# Mutations in a nanobody designed against an immunity protein 63 domain

The target is an immunity protein 63 domain-containing protein from Eubacteriales.

Target sequence: MEVKILETDELKNEMECQINSVLPDLSLNNINFSIGTDNSPEGIYIYMQNDMYHYVITEKGKVCIHRQINTEEEVLWIILNEILFQVALDYAIQNRIPGKDFRRKLFEKEIELFSKFGVNFGRRKDEEINEILKRRPYNDK

Starting nanobody, numbered sequentially along the chain: EVQLVESGGGVVQPGGSLRLSCVASRIISSSSANAWYRQTPGNQRDWLATILSSGRKVYADSVKGRFTVSRDNAKNTVYLQMNSLRPEDTALYYCRDDYDKYWGQGTLVTVSS

The two are predicted to dock like this:
């Protein structure tokens, strides 16, 4: 089917709709759906410009990250990474098992949350976690 | 175009069990991920369970402890074992893999006395 690139306001609404249909209580308030450049306020910026989505992070008056993104699916992936980590972290803190690596609960919850948004998102998060664990295996106690 | 076909639905009493099957028209790779969803009329589809290529299984809280997802690569089949069924489990059940763009027809599970 045709691929349509959404204007920034349409993109914001689409991402909010998709995210809140799965997890109604999540907020995107920490993401600016506007152009981010040098001397923009510190933060995360997602916008459409020149038929392309842009993901920009600014710190101390400078653009530190600038990614160009072709698809809504990848925009959604980026947004989910920005917002679901804290949800999973809160869960892991509340469900800590003495004598077990804290990351067991964190990673389990991350995979669960991403899986709610799609089979591909769950798989992708699991792959990232497995790479982390190859370098830093679980360390119980 | 690859299609996943759900089967095994039916009518069962509360507390009963059913096993759903999802058969692929192509060989299920050990690197694939598979998931089950369900839907009631007028509502969005709810994710239930995922089995990942690593063998890891994750479940929604609503089915944890009652449902088990599994995969038999030799039979090109993904299963959902549903135990301790409740009337609120009545729904149309769907399976997906990480390649599919489309939803199938699903298989209907009715839990009633």
């Amino acid at each position: 089917m045709e691929v349509k690139i959404l204007e920034t306001d349409e993109l914001k609404n689409e991402m909010e709709c998709q995210i809140n249909s799965v997890l109604p209580d999540l907020s995107l308030n920490n993401i600016n759906f506007s152009i981010g450049t040098d001397n923009s306020p510190e933060g995360i910026y997602i916008y459409m410009q020149n038929d392309m989505y842009h993901y920009v992070i600014t710190e101390k008056g400078k653009v530190c990250i600038h990614r160009q993104i072709n698809t809504e699916e990848e925009v959604l992936w980026i947004i989910l990474n920005e917002i679901l980590f804290q949800v999973a972290l809160d869960y892991a803190i509340q469900n800590r098992i003495p004598g077990k690596d804290f990351r067991r609960k964190l990673f389990e919850k991350e995979i669960e949350l991403f899986s709610k948004f799609g089979v591909n998102f769950g798989r992708r998060k699991d792959e990232e976690i497995n790479e982390i664990l190859k370098r830093r295996p679980y360390n119980d106690k | 175009e690859v299609q996943l076909v759900e089967s095994g639905g039916g009518v069962v009493q509360p507390g009963g069990s059913l096993r759903l099957s999802c058969v692929a028209s192509r060989i299920i790779s050990s690197s694939s991920a598979n998931a089950w969803y369900r839907q009631t009329p007028g509502n969005q589809r709810d994710w239930l369970a995922t089995i990942l290529s690593s063998g890891r299984k994750v479940y929604a809280d609503s089915v944890k402890g009652r449902f088990t997802v599994s995969r038999d690569n030799a039979k090109n089949t993904v299963y959902l074992q549903m135990n301790s069924l409740r009337p609120e489990d009545t729904a149309l059940y769907y399976c997906r893999d990480d390649y599919d763009k489309y939803w199938g027809q699903g298989t209907l599970v009715t839990v009633s006395s």

All structures and binding effects described here are computed predictions, not measurements.

## 1. R56→N

Binder R56, in CDR2, packs against target I111 and forms a salt bridge with target D126. The R56→N variant is predicted to perform worse than the parent sequence, here the starting design. No reliable bound structure emerges. Asparagine is shorter and uncharged, so losing the ion pair is a plausible cost in this background.

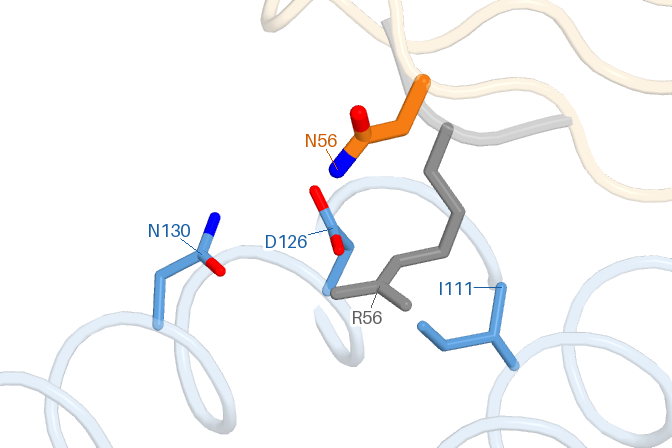
R56→N near target I111, D126 and N130, with the old side chain gray, the new one orange and target residues blue. In every panel, a dashed line is a polar contact in that particular model; some don't hold up in repeat predictions, and the text doesn't count them.

## 2. N34→Y + S54→N

Binder N34, in CDR1, only grazes target V119, while S54, in CDR2, hydrogen-bonds to target D126. With both mutations installed, the nanobody is expected to be an inferior binder. Its placement on the target becomes uncertain. Both replacements add bulk, but their effects cannot be separated.

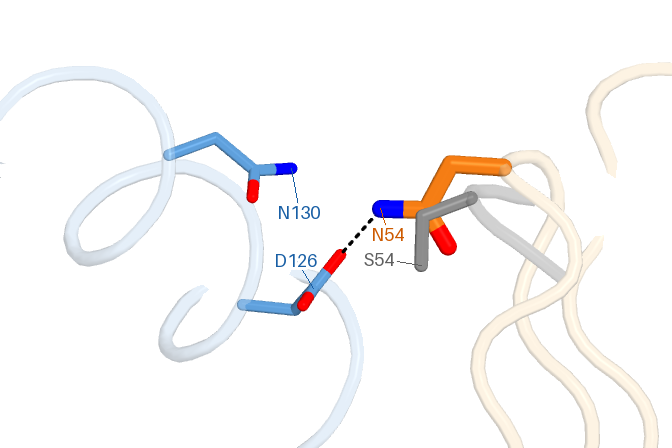
S54→N beside target D126 and N130.

## 3. D98→L

Binder D98, in CDR3, rests against target V119 and pairs its charge with target R123. The D98→L variant is predicted to grip the target far less tightly, and it yields no dependable pose. Leucine is close to aspartate in size but cannot form the salt bridge, which suggests that nonpolar packing is not enough here.

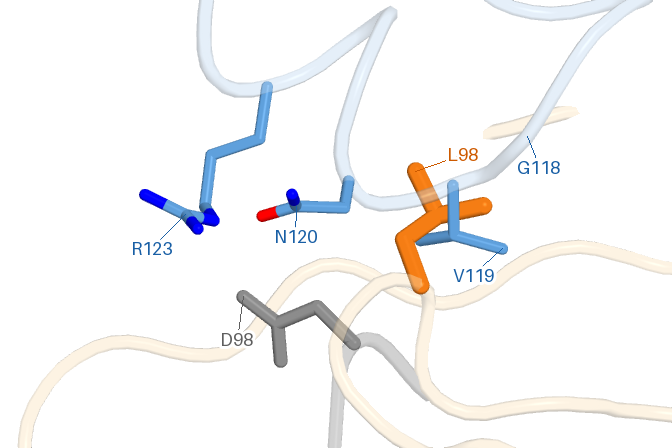
D98→L overlaid on the parent pose, with target G118, V119, N120 and R123.

## 4. V58→L

Binder V58, in CDR2, packs against target I111. The predicted effect of V58→L on affinity is beneficial, and the variant becomes the parent sequence.

The nanobody shifts, and L58 lies against target D126. In the binder framework, Y37 gains hydrogen bonds to the backbone of target S115 and V119, and Q44 meets target V22. Binder A33 loses contact with target R123, while binder L52 and S54 lose theirs with target D126. The longer side chain may favor a better overall seating.

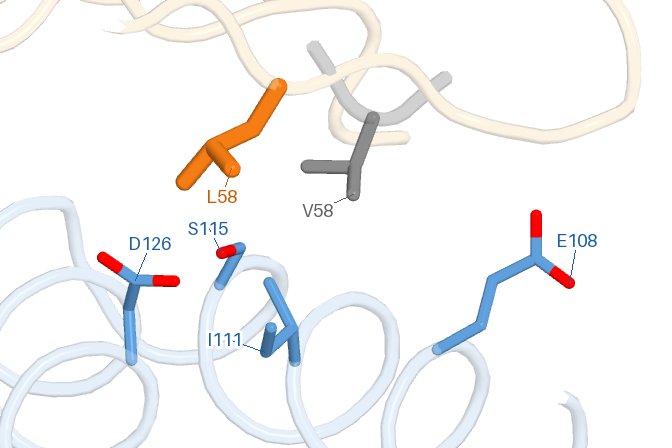
V58→L among target E108, I111, S115 and D126.

## 5. L52→M

Binder L52, in CDR2, now packs only against target R123. In the prediction, L52→M looks like an improvement, and it is carried forward. M52 touches both R123 and D126 of the target. Its flexible, unbranched chain probably fits along these helical residues better than leucine does.

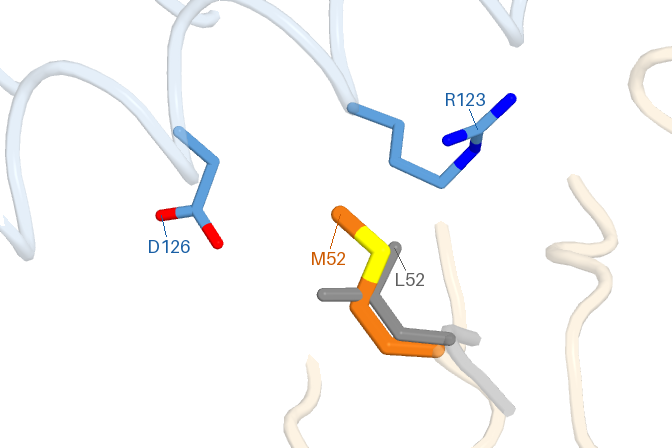
L52→M beside target R123 and D126.

## 6. D97→S

Binder D97, in CDR3, makes only marginal contact with target V119. D97→S is predicted to weaken the interaction and is not kept. S97 touches that valine just as lightly, so the contacts do not explain the loss.

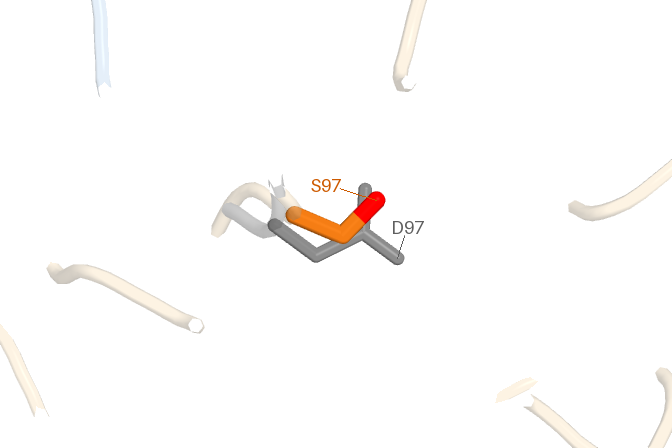
D97→S, with no target residue close enough to be drawn.

## 7. R96→E + D97→S

Binder R96 and D97, both in CDR3, each brush target V119. The double variant is predicted to perform far worse than the parent sequence, and no trustworthy complex results. Because D97→S alone costs less, the charge reversal at position 96 probably adds to the damage, perhaps by disturbing the loop that presents binder D98.

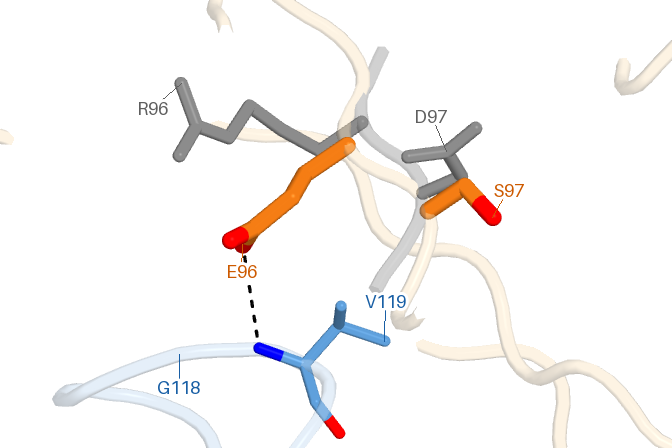
R96→E + D97→S near target G118 and V119.

## 8. Y59→V

Binder Y59, in CDR2, has no persistent contact with the target. With Y59→V installed, the nanobody is expected to be a roughly equivalent binder, and the parent sequence stays. V59 also makes no lasting contact, consistent with a position outside the interface.

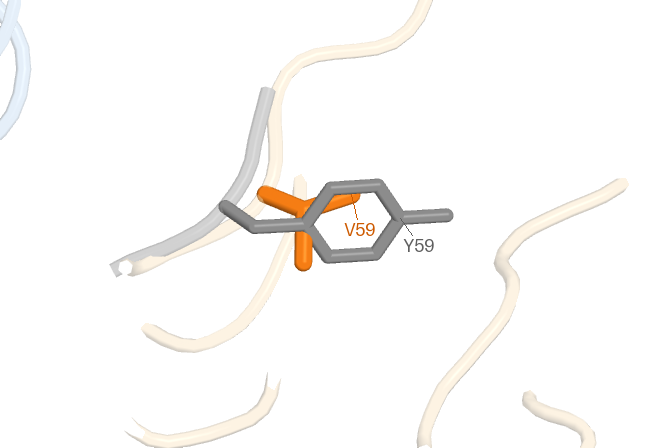
Y59→V, with no target residue within drawing range.

## 9. R56→N + L58→W + D97→S

In the parent sequence, binder R56 packs and forms a salt bridge with target D126, L58 lies against target I111 and D126, and D97 grazes target V119. The triple variant is predicted to grip the target more tightly, and all three mutations are carried forward.

W58 packs against target F107, E108 and I111 and hydrogen-bonds to target D126. N56 replaces the salt bridge with hydrogen bonds to target D126 and N130, while S97 remains peripheral. Binder W47 also gains contact with target I111.

Tryptophan suits this site chemically, offering a broad ring to the nonpolar residues and an NH to the carboxylate. It is the likeliest source of the gain, since the other two mutations were each unfavorable alone. Those tests used earlier backgrounds, however, so credit remains uncertain.

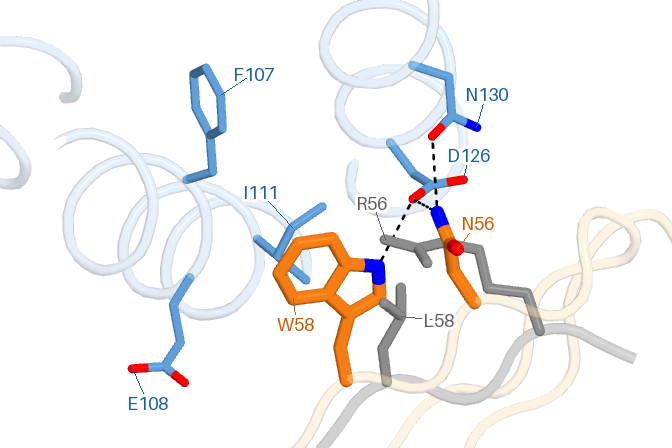
L58→W + R56→N with target F107, E108, I111, D126 and N130.

## 10. A35→E + S54→T + D98→Y

Binder A35 packs against target V119, and S54 lightly touches target D126 and N130. Binder D98 contacts target V119, N120 and R123, with a salt bridge to the arginine. The predicted effect on affinity is strongly detrimental.

No pose can be assigned with confidence. The variant removes the acid that pairs with target R123 and puts a charge where alanine met a valine. Either could be costly, and a contribution from T54 cannot be excluded.

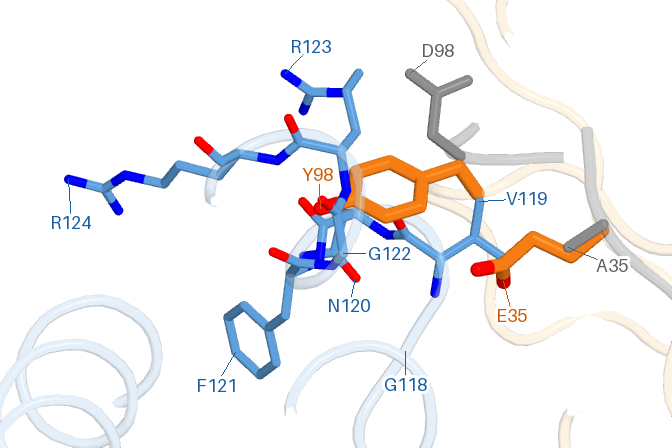
D98→Y + A35→E overlaid on the parent pose, with target residues G118 through R124.

## 11. S32→G + S54→G + D98→N

Binder S32, in CDR1, lies against target R123. S54 skims target D126 and N130, and D98 holds its salt bridge to target R123. Computationally, this variant looks like a large step backward.

Neither glycine keeps a steady contact. N98 still packs against target V119, N120 and R123 but forms no salt bridge. Binder N56 loses both hydrogen bonds, and W58 leaves target F107. As with D98→L, the missing charge may matter, although the glycines could also loosen their loops.

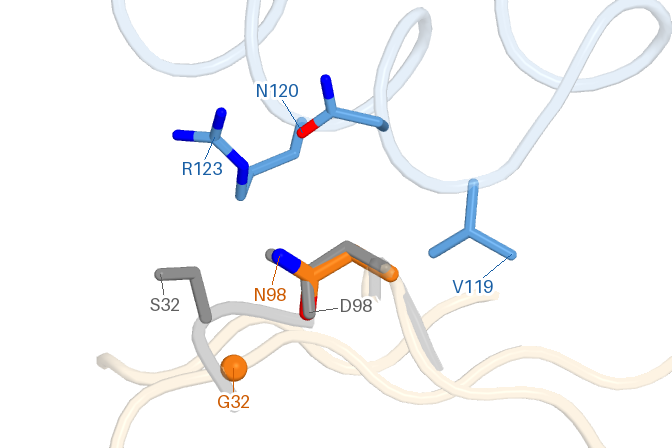
D98→N + S32→G near target V119, N120 and R123.

## 12. K57→I + Y99→K

Neither binder K57, in CDR2, nor Y99, in CDR3, touches the target consistently. Together, the mutations are predicted to strengthen the interaction, and the variant becomes the parent sequence.

I57 makes no steady contact, and K99 sits near the like charge of target R123, which would ordinarily be unfavorable. Elsewhere, binder M52 gains packing against target I111 and binder S53 gains a hydrogen bond to target R123. The benefit may therefore be indirect, and it cannot be assigned to either mutation.

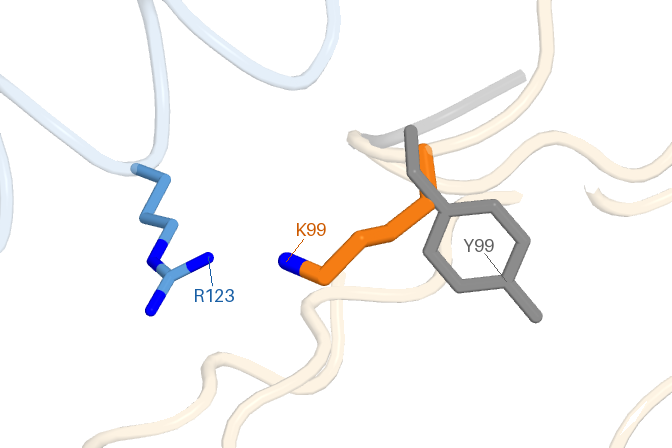
Y99→K near target R123.

## 13. S31→T

Binder S31, in CDR1, forms a backbone hydrogen bond with target R123. The S31→T variant is predicted to perform on a par with the parent sequence and is not adopted. T31 keeps the bond, as expected for a main-chain interaction that depends little on the side chain.

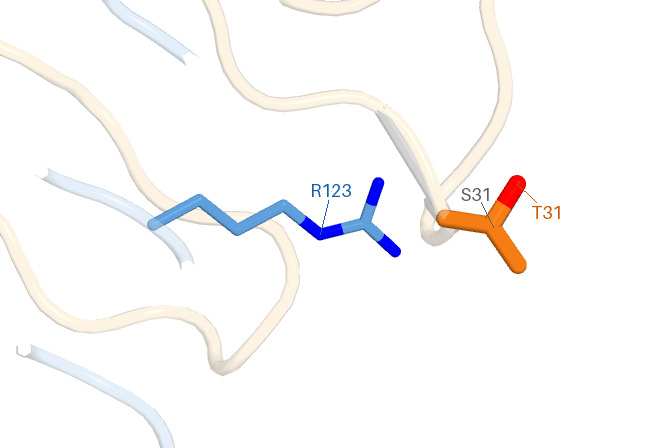
S31→T beside target R123.

## 14. A33→P + W58→V

Binder A33 packs against target R123, while W58 covers target F107, E108 and I111 and hydrogen-bonds to target D126. With both mutations installed, the nanobody is expected to be an inferior binder.

P33 has no stable contact, and V58 only grazes target I111. Binder M52 loses target I111 and G122, and binder S54 loses a hydrogen bond to target D126. Removing the large ring probably leaves the site underfilled, though proline may also distort CDR1.

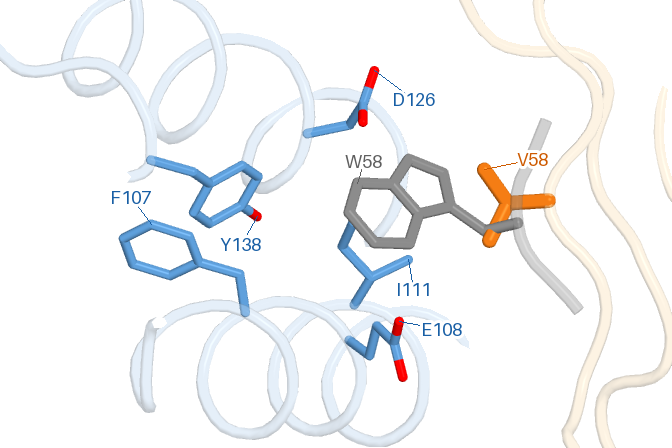
W58→V with target F107, E108, I111, D126 and Y138.

## 15. M52→Y + N56→K + D98→E

Binder M52 packs against target I111, G122, R123 and D126. N56 hydrogen-bonds to target D126 and N130, and D98 contacts target V119, N120 and R123. The variant is predicted to grip the target less tightly.

Y52 retains only target R123 and D126. K56 forms a salt bridge with target D126 and a hydrogen bond with N130, while E98 keeps the salt bridge to target R123 but leaves V119. Binder A35, Q44 and S53 also lose contacts. Favorable charge pairs apparently fail to offset a poorer fit, though no single mutation can be blamed.

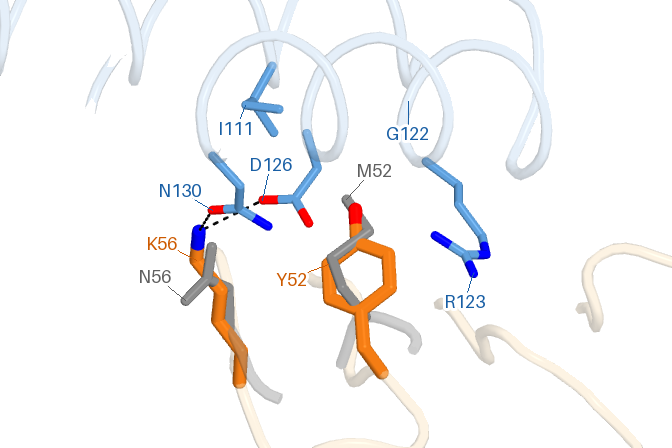
M52→Y + N56→K among target I111, G122, R123, D126 and N130.

## 16. S53→A

Binder S53, in CDR2, hydrogen-bonds to target R123. Essentially no effect on affinity is expected from S53→A, and the parent sequence stays. A53 lacks the hydroxyl and makes only glancing contact with the arginine, suggesting that this hydrogen bond contributes little.

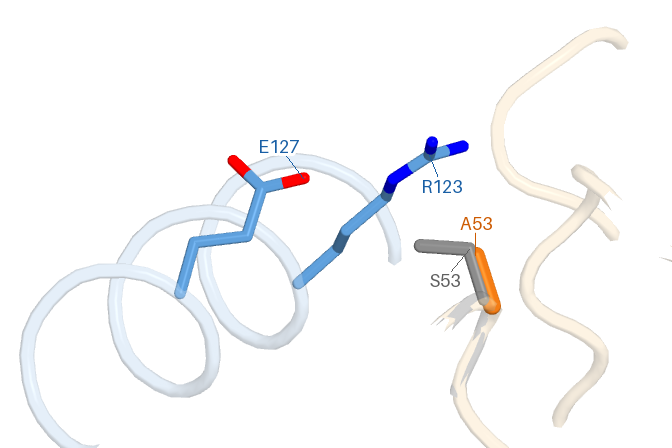
S53→A near target R123 and E127.

## 17. W58→N

Binder W58 spans target F107, E108 and I111 and donates a hydrogen bond to target D126. In the prediction, W58→N looks like a major setback.

N58 packs only against target I111. Binder W47 and M52 both lose that isoleucine, and binder S53 loses its bond to target R123. New contacts from binder Q44 to target S21 and binder W47 to target K116 do not compensate. This single mutation isolates the value of the tryptophan, which probably both fills the site and supports the neighboring packing.

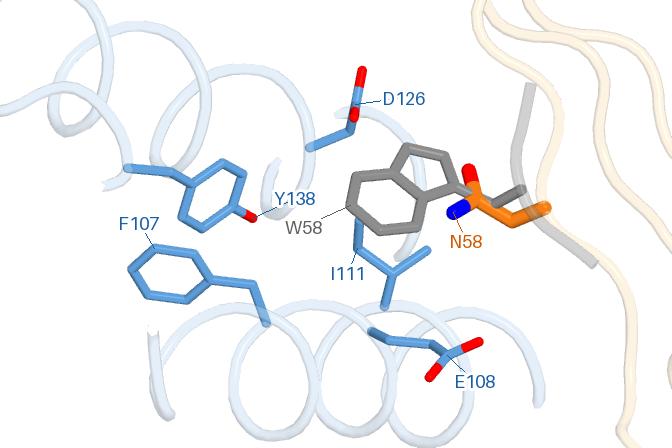
W58→N with target F107, E108, I111, D126 and Y138.

## 18. M52→L + W58→V

Binder M52 and W58 share target I111 and D126. M52 also reaches target G122 and R123, and W58 reaches target F107 and E108. Restoring both starting residues is predicted to weaken the interaction greatly.

L52 keeps only target D126, and V58 only target I111. Framework contacts rearrange, with binder W47 exchanging target I111 for K116 and binder Q44 exchanging target V22 for S21. The result fits the earlier variants at both positions, suggesting that these shorter, branched side chains cover too little of the surface.

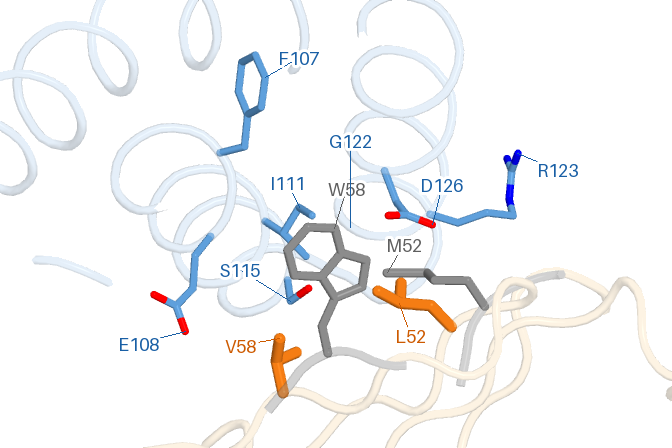
M52→L + W58→V among target F107, E108, I111, S115, G122, R123 and D126.

## Final design and target preferences

The best design is variant 12, which carries L52→M + R56→N + K57→I + V58→W + D97→S + Y99→K relative to the start. It is predicted to bind far better than the starting nanobody, and its interface is modelled with confidence.

Final sequence: EVQLVESGGGVVQPGGSLRLSCVASRIISSSSANAWYRQTPGNQRDWLATIMSSGNIWYADSVKGRFTVSRDNAKNTVYLQMNSLRPEDTALYYCRSDKDKYWGQGTLVTVSS

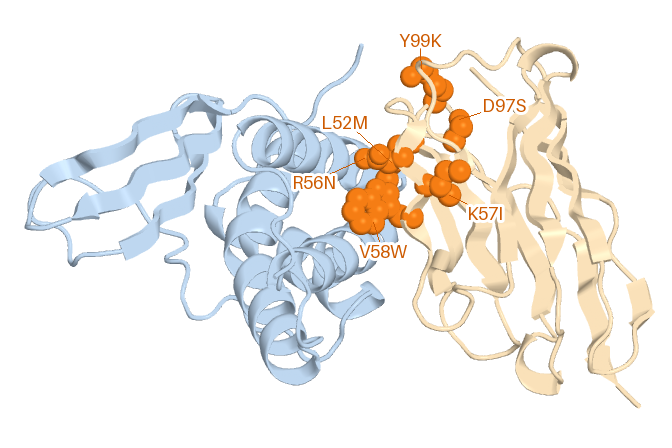
The final complex, with the target pale blue, the binder pale orange and side chains that differ from the start as orange spheres.

The predictions favor close coverage of the helical target surface from F107 to N130. Binder position 58 does best with tryptophan, which covers target F107, E108 and I111 while hydrogen-bonding to D126. Position 52 favors flexible methionine, reaching from target I111 to R123 and D126. Position 98 favors aspartate opposite target R123: every variant that replaces it fares worse, although only leucine is tested alone.

Around this core, binder S54 and N56 supply hydrogen bonds to target D126 and N130, with N56 favored only as part of the combination that introduces W58. Small A33 and A35 fit against target R123 and V119, respectively. The framework also contributes, with binder Y37 at target S115 and V119, Q44 at target S21 and V22, W47 at target I111, E112 and S115, and K64 paired with target E108.

Binder positions 31, 53 and 59 tolerate the substitutions tried. The predictions disfavor a small side chain at binder position 58, a return to leucine at 52, loss of the charge at 98 and, less certainly, a charge reversal at 96.